The target was ribonuclease Z from Flavobacteriales, with the sequence: MDSIKYFNPKTSSELNQLLEKLLVNDFNFNIIINLDNLNDISFLTKIYNLLDLLKKNKKSLVVVSSHLIDKQVNVVPTLSEAYDIIELEEIERDLLS

The starting binder was a nanobody, numbered sequentially along its chain: QVKLEESGGGSVQAGGSLRLSCAASGHGFEIVGSGWFRQVPGKEREGVARILRASGRTWYADSVRDRFTISQDNAKNTVYLQMNSLKLEDTAIYYCTLKRFIIEEPGEPQRVWGQGTQVTVSS

Predicted starting complex, target first:
Amino acid sequence: MDSIKYFNPKTSSELNQLLEKLLVNDFNFNIIINLDNLNDISFLTKIYNLLDLLKKNKKSLVVVSSHLIDKQVNVVPTLSEAYDIIELEEIERDLLS
Amino acid sequence: QVKLEESGGGSVQAGGSLRLSCAASGHGFEIVGSGWFRQVPGKEREGVARILRASGRTWYADSVRDRFTISQDNAKNTVYLQMNSLKLEDTAIYYCTLKRFIIEEPGEPQRVWGQGTQVTVSS
């Protein structure tokens, strides 16, 4: 499945609303969340929970940010790199299945 | 709108080399990956090589591995296919293709195709 959804929350309130919605839904798509305009890292726990959920459903999560550094979630500085990571992970999943 | 301009095709004797080029023009998009497909008349189009924009990671069909090299010049939005040690069975119409997203409305990348260029290998 090649479905990818891109989200670019502009405020911490929008990010919180987005994460609450995503954490309670069934997924059939990969997710890119752009956090480049936000400096708030208080939502990392919810992002980790979303990552675990997507991995369980054989989907990818990538964060776009030029400021955030993280060891658990893939963070890349550009949108093109985020799409690249998703493609690489989809290929790897196809080879292992 | 994206326009793809392919060049470098033609006729060559078996064992020879050709280099295909494909330049993407337009604005409002970003390329995420590029590649080459080929089609022999009467057969389905088949993948030859592809390259990811950001990482530069490449993939090749088994029939062309170690003979063909895909590369890119991202400053020029151009992708290349160096074809060495050409064989009769490499004769086909070669199509440049790319996937891109719209910068103002990112989402699922969409594929764009070139017009095709003929490569003919003779003995």

Every structure described here, and every conclusion about binding, came from computational prediction rather than measurement.

## Mutant 1: E30Y and L52I

With E30Y in CDR1 and L52I in CDR2, predicted binding was weaker than for the starting design, which served as the reference. E30 had only grazed target S80, whereas L52 had rested against helical residues D84, E87 and L88. The mutant could not be placed reliably on the target, and neither change could be singled out as the cause.

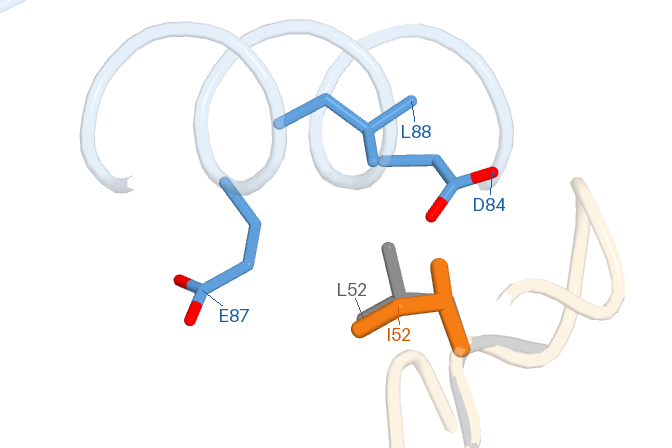
L52I is laid onto the reference pose beside target D84, E87 and L88, with the old side chain gray, the new one orange and target residues blue. Each close-up shows one of several predicted models, with close polar atoms joined by dashes; the text counts only contacts that most of the models share.

## Mutant 2: L52Y

L52Y had a negative predicted effect. It put a large aromatic ring where leucine had fitted against target D84, E87 and L88, and no dependable binding arrangement emerged. The ring may have been too bulky to sit so close to the helix.

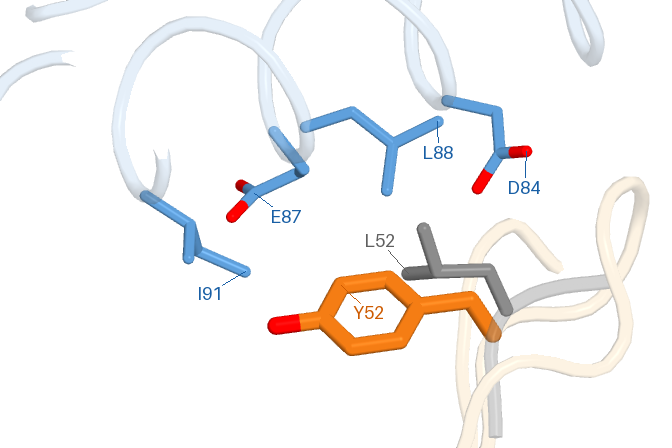
L52Y is shown with target D84, E87, L88 and I91.

## Mutant 3: F101P and G107L

The CDR3 pair F101P and G107L was predicted to destabilize the complex. F101 had lain against target L79 and Y83, and the backbone of G107 had hydrogen-bonded to Y83. The mutant's position was uncertain. Losing the ring or restricting the loop's backbone could each have been responsible.

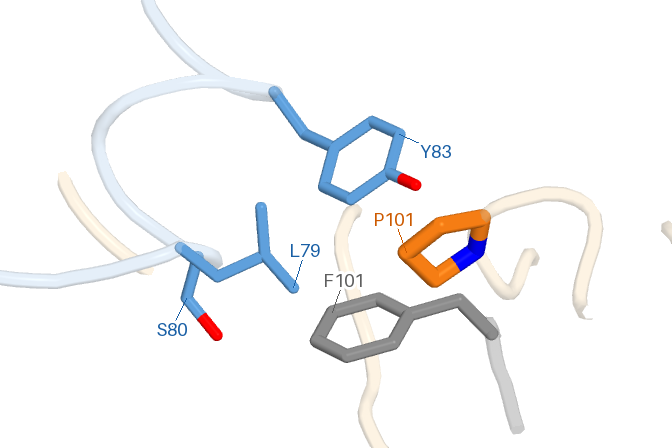
F101P is laid onto the reference pose near target L79, S80 and Y83.

## Mutant 4: P106R

Predicted binding weakened with P106R. This CDR3 proline had touched target Y6 and L79, while the arginine mutant found no convincing orientation. A long, positive side chain may have been a poor match near a target segment that carries K5 and K10.

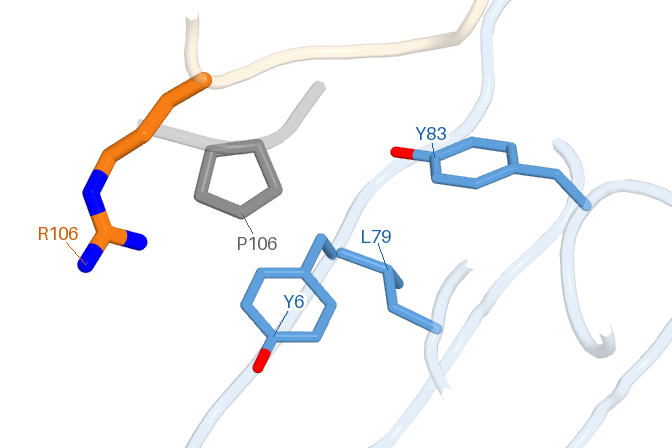
P106R is shown with target Y6, L79 and Y83.

## Mutant 5: F101G

The single change F101G was predicted to destabilize the complex. Glycine removed the ring that had covered target L79 and Y83, and the binding geometry became uncertain. Together with the F101P-containing mutant, this suggested that the patch needed a substantial hydrophobic side chain.

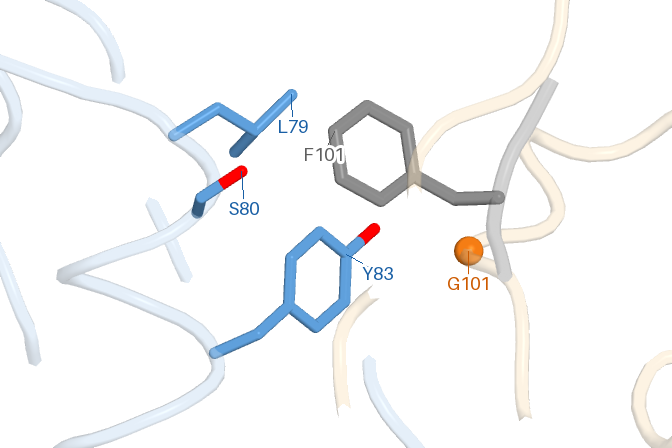
F101G is laid onto the reference pose near target L79, S80 and Y83.

## Mutant 6: V32I

V32I left predicted binding essentially unchanged. In CDR1, isoleucine leaned on target Y83 just as valine had, and binder P109 picked up a contact with target I4. The extra carbon was apparently accommodated without benefit, so valine stayed.

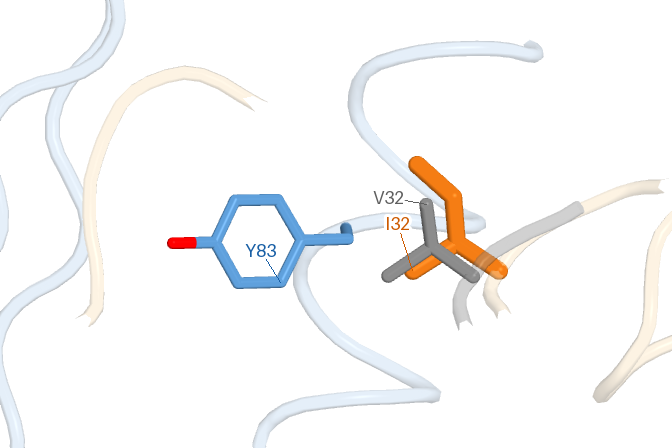
V32I is shown with target Y83.

## Mutant 7: G33K

G33K made predicted binding much stronger. The CDR1 glycine had made no consistent contact, but lysine lay against target Y83, hydrogen-bonded to it and formed a salt bridge with E87. Its hydrocarbon stem and charged tip plausibly suited an aromatic ring next to an acid.

The whole binder also shifted. Its E30 now packed against target L79 and S80 and hydrogen-bonded to the S80 backbone, while binder R50 lost its salt bridge to E87, and binder L52 and W59 left target L88. This mutant became the reference.

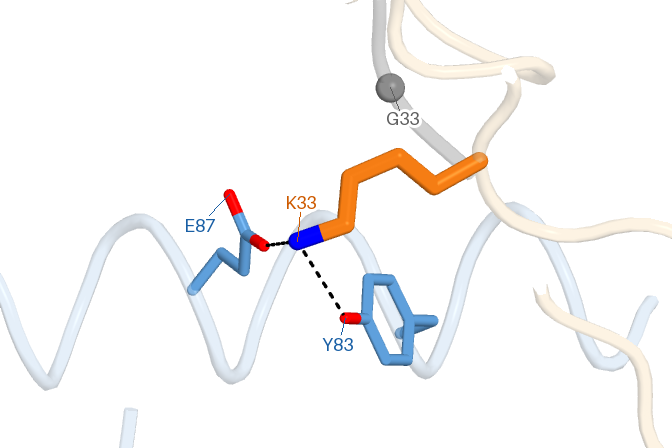
G33K is shown with target Y83 and E87.

## Mutant 8: L52K and I103F

Combining L52K with I103F had a strongly negative predicted effect. At position 52, packing against target Y83, D84 and E87 gave way to a salt bridge with E87. In CDR3, F103 kept the backbone hydrogen bonds to target Y6 and N8 and also reached L79. However, hydrogen bonds from binder K33 to Y83 and from binder S55 to D84 disappeared. The new contacts seemingly did not repay the disruption along the helix, though the roles of the two changes could not be separated.

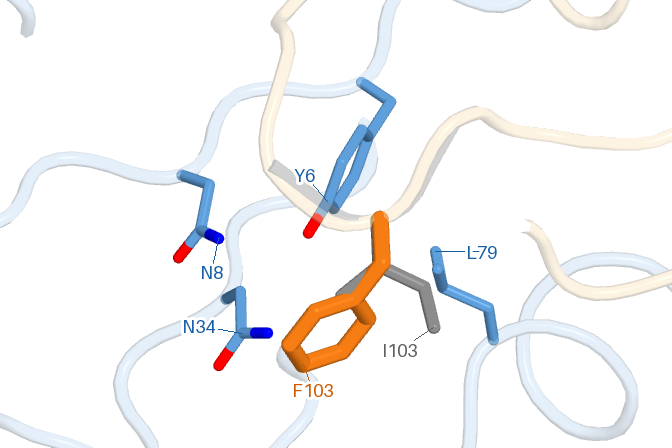
I103F is shown with target Y6, N8, N34 and L79.

## Mutant 9: E108D

Predicted binding was far weaker with E108D. In CDR3, both glutamate and aspartate lay against target K5 and formed a salt bridge with it, so the contacts did not explain the loss. The shorter side chain might have reached the lysine only at some cost to the loop's geometry.

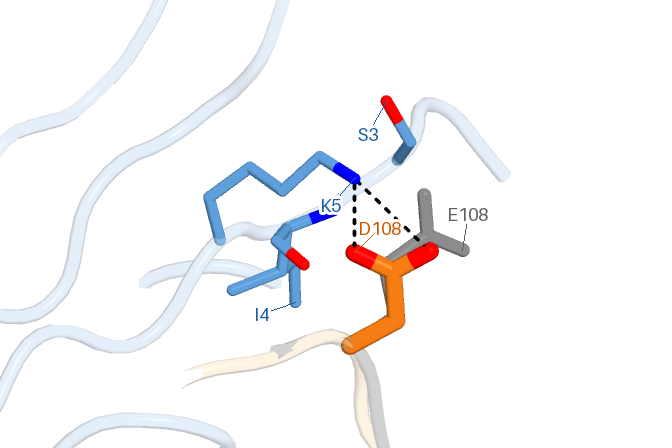
E108D is shown with target S3, I4 and K5.

## Mutant 10: P106D

P106D was predicted to stabilize the complex. In the shifted pose, proline had rested on target F7. Aspartate preserved that contact and added a hydrogen bond to the backbone of N8, while binder R57 gained contact with target L88 and binder P109 with target I4. A short hydrogen-bond acceptor seemed to suit this stretch of backbone, and its charge was opposite to that of the arginine tried earlier. D106 was carried into the new reference.

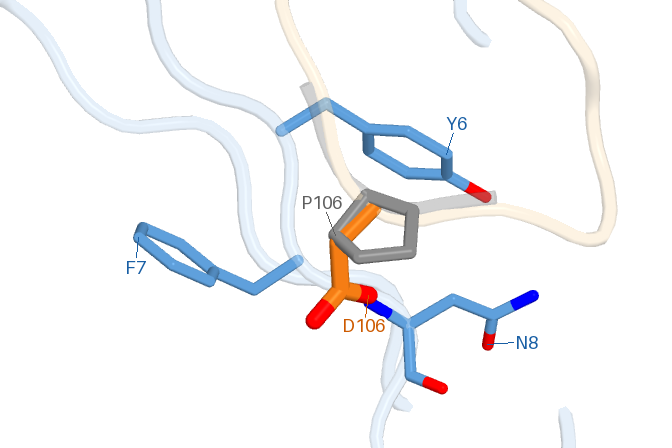
P106D is shown with target Y6, F7 and N8.

## Mutant 11: K99L and R111E

The predicted effect of K99L with R111E, both in CDR3, was positive. K99 had scarcely reached target Y83, whereas leucine packed against it. Position 111 made no lasting contact with either side chain. Binder V32 gained contact with target L79, while binder E30 stopped packing on S80 and binder F101 on Y83. Hydrophobic cover for Y83 was a plausible source of the gain, but an indirect effect of the charge reversal could not be excluded. Both changes entered the reference.

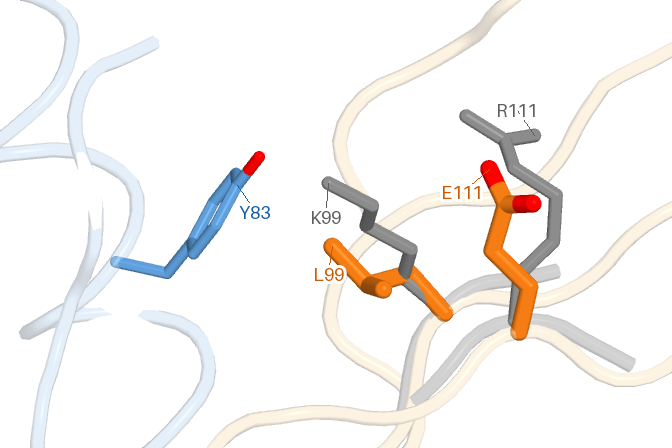
K99L and R111E are shown with target Y83.

## Mutant 12: I103S

I103S weakened predicted binding. Serine retained the backbone hydrogen bonds to target Y6 and N8, but binder V32 lost touch with target L79. Since those bonds survived, the isoleucine side chain probably contributed something of its own, perhaps by supporting the shape of the loop.

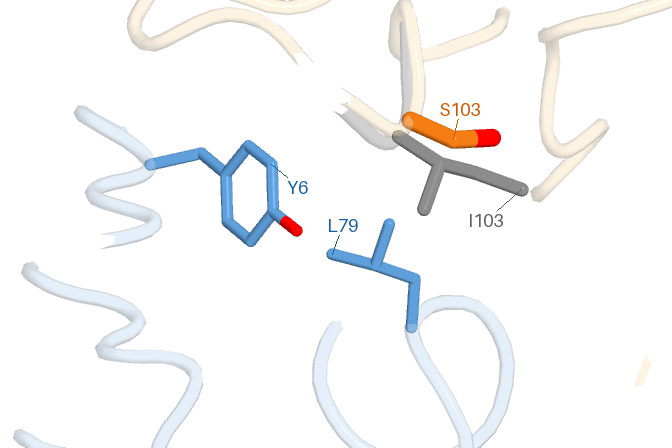
I103S is shown with target Y6 and L79.

## Mutant 13: V32D

V32D was predicted to destabilize the complex severely. Valine had nestled among target L79, S80 and Y83, and with aspartate no trustworthy placement remained. Given that isoleucine had been tolerated, the likely problem was the cost of burying a charge against a largely nonpolar surface.

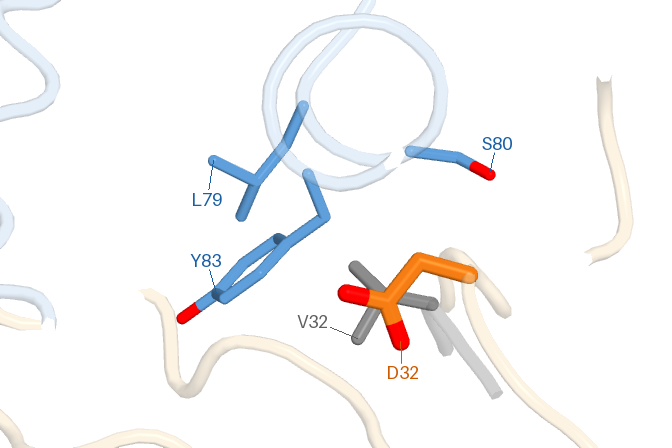
V32D is shown with target L79, S80 and Y83.

## Mutant 14: G107R

Predicted binding became much weaker with G107R. Glycine had formed a backbone-to-backbone hydrogen bond with Y6, on a strand of the target, whereas arginine only brushed that residue. The close approach may have depended on glycine's small size or its access to unusual backbone angles.

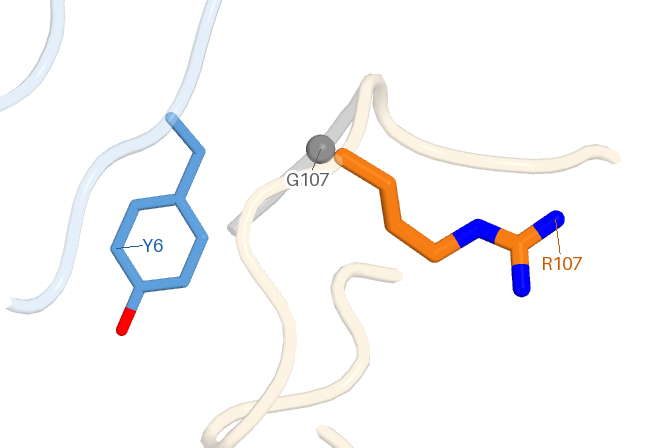
G107R is shown with target Y6.

## Mutant 15: E104Q

The predicted effect of E104Q was neutral. The CDR3 glutamate's salt bridge with target K10 was replaced by a hydrogen bond from the glutamine's backbone to the same residue. The charge pair thus appeared dispensable, as solvent-exposed salt bridges often are. The reference kept E104.

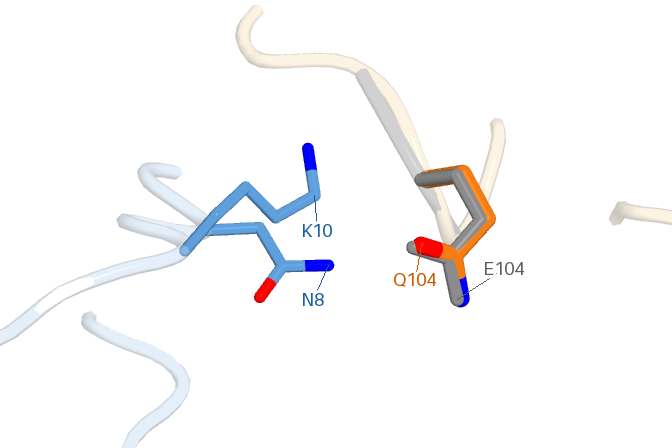
E104Q is shown with target N8 and K10.

## Mutant 16: L52I

On its own, L52I left predicted binding about the same and was not adopted. Isoleucine kept leucine's contacts with target D84 and E87 but not with Y83. Binder R57 gained a salt bridge to D84, perhaps offsetting the loss of the binder S55 backbone bond to D84 and the binder V32 contact with target L79. Because the pose had shifted since mutant 1, this did not establish that E30Y caused the earlier loss.

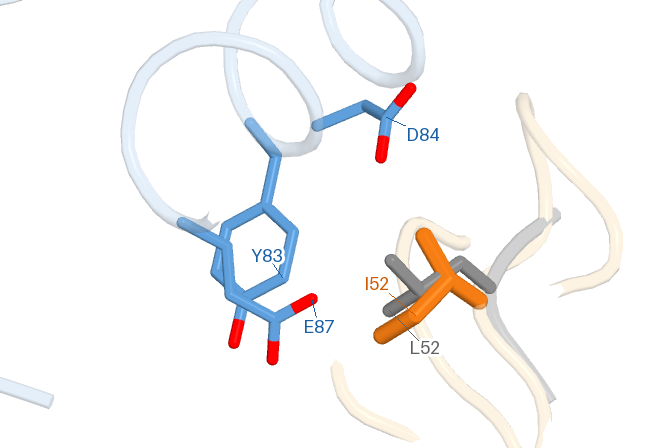
L52I is shown with target Y83, D84 and E87.

## Mutant 17: E105L and D106L

Together, E105L and D106L had a large negative predicted effect. Position 105 in CDR3 only skimmed target Y6, before and after. L106 still rested on target F7 but could not supply aspartate's hydrogen bond to the N8 backbone. Binder I103 also lost its backbone bond to Y6, and binder V32 its contact with target L79. This fitted a role for D106 in securing the loop, although the loss of E105 may also have mattered.

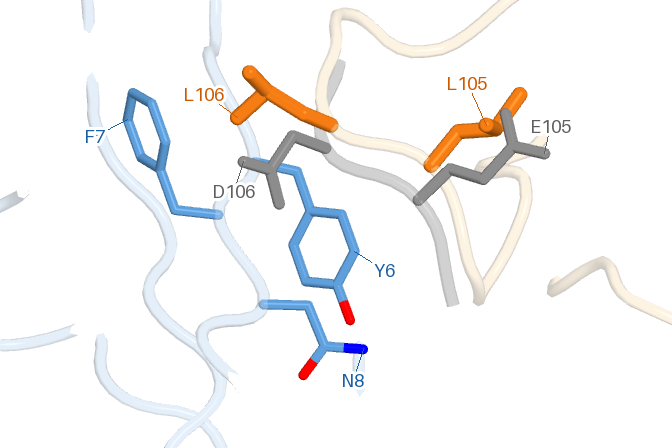
E105L and D106L are shown with target Y6, F7 and N8.

## Mutant 18: I31T and L99Y

I31T with L99Y gave weaker predicted binding. CDR1 position 31 remained at the fringe of target S80, and tyrosine 99 packed against target Y83 as leucine had. Binder V32, however, lost contact with target L79. The larger ring might have nudged CDR1 aside, or threonine might have supported that loop less well, but the contacts did not distinguish these possibilities.

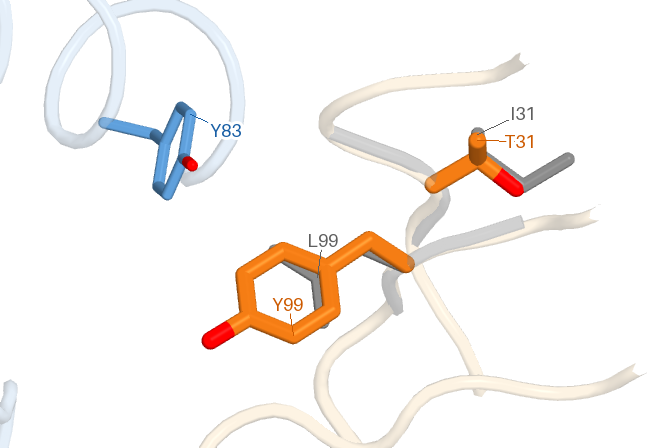
I31T and L99Y are shown with target Y83.

## Mutant 19: G107A

G107A was predicted to destabilize the complex greatly. Alanine kept the backbone-to-backbone hydrogen bond with target Y6, and the only contact lost was between binder V32 and target L79, which hardly explained so large an effect. Since the leucine and arginine mutants had also fared poorly, the loop probably required glycine's conformational freedom or its lack of a side chain.

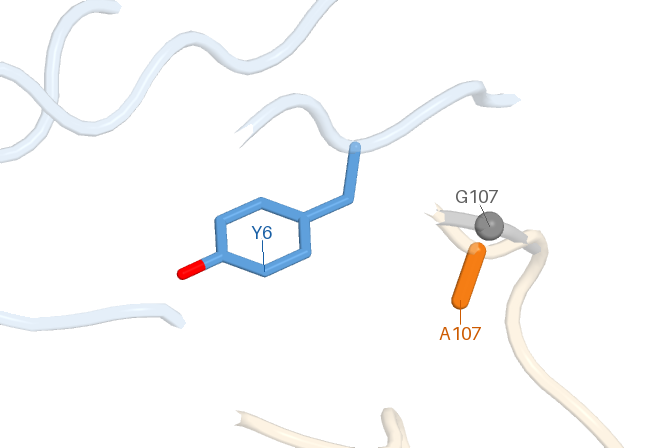
G107A is shown with target Y6.

## The final design and the target's preferences

The best design was mutant 11, carrying G33K, K99L, P106D and R111E. Its interface was modelled with confidence, and its predicted binding was far stronger than that of the starting nanobody.

Its sequence was: QVKLEESGGGSVQAGGSLRLSCAASGHGFEIVKSGWFRQVPGKEREGVARILRASGRTWYADSVRDRFTISQDNAKNTVYLQMNSLKLEDTAIYYCTLLRFIIEEDGEPQEVWGQGTQVTVSS

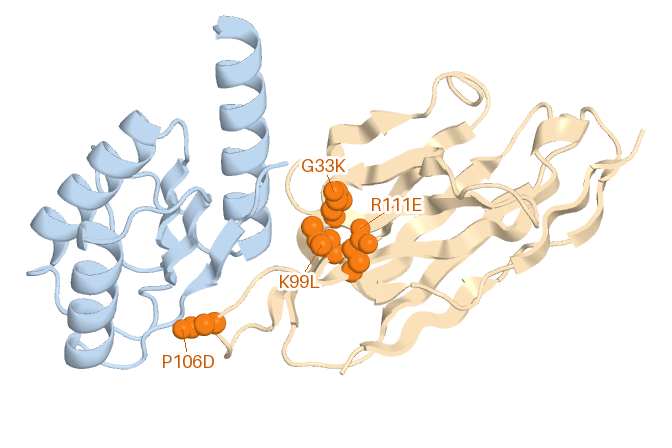
The final complex is shown with the target pale blue, the binder pale orange and the side chains that differ from the start as orange spheres.

Around target L79 and Y83, the predictions favored nonpolar side chains: valine or isoleucine at binder position 32, phenylalanine at 101 and, less certainly, leucine at 99. In the final model, F101 reached target I4, Y6, I32 and L79. The largest gain came from lysine at binder position 33, which packed against and hydrogen-bonded to Y83. Farther along the helix, leucine or isoleucine suited binder position 52, while binder S55 hydrogen-bonded to target D84, and binder R50 and R57 ended up paired with target E87.

Along the target segment from K5 to K10, the predictions favored a CDR3 held by hydrogen bonds involving the backbone. This meant isoleucine at 103, aspartate at 106 to meet the target N8 backbone, glycine at 107 against target Y6 and glutamate at 108 beside target K5. The charge at 104 appeared optional.

The changes to avoid, according to the predictions, were an acid at binder position 32, tyrosine at 52, loss of the ring at 101, serine at 103, arginine at 106, a shorter acid at 108 and any side chain at 107.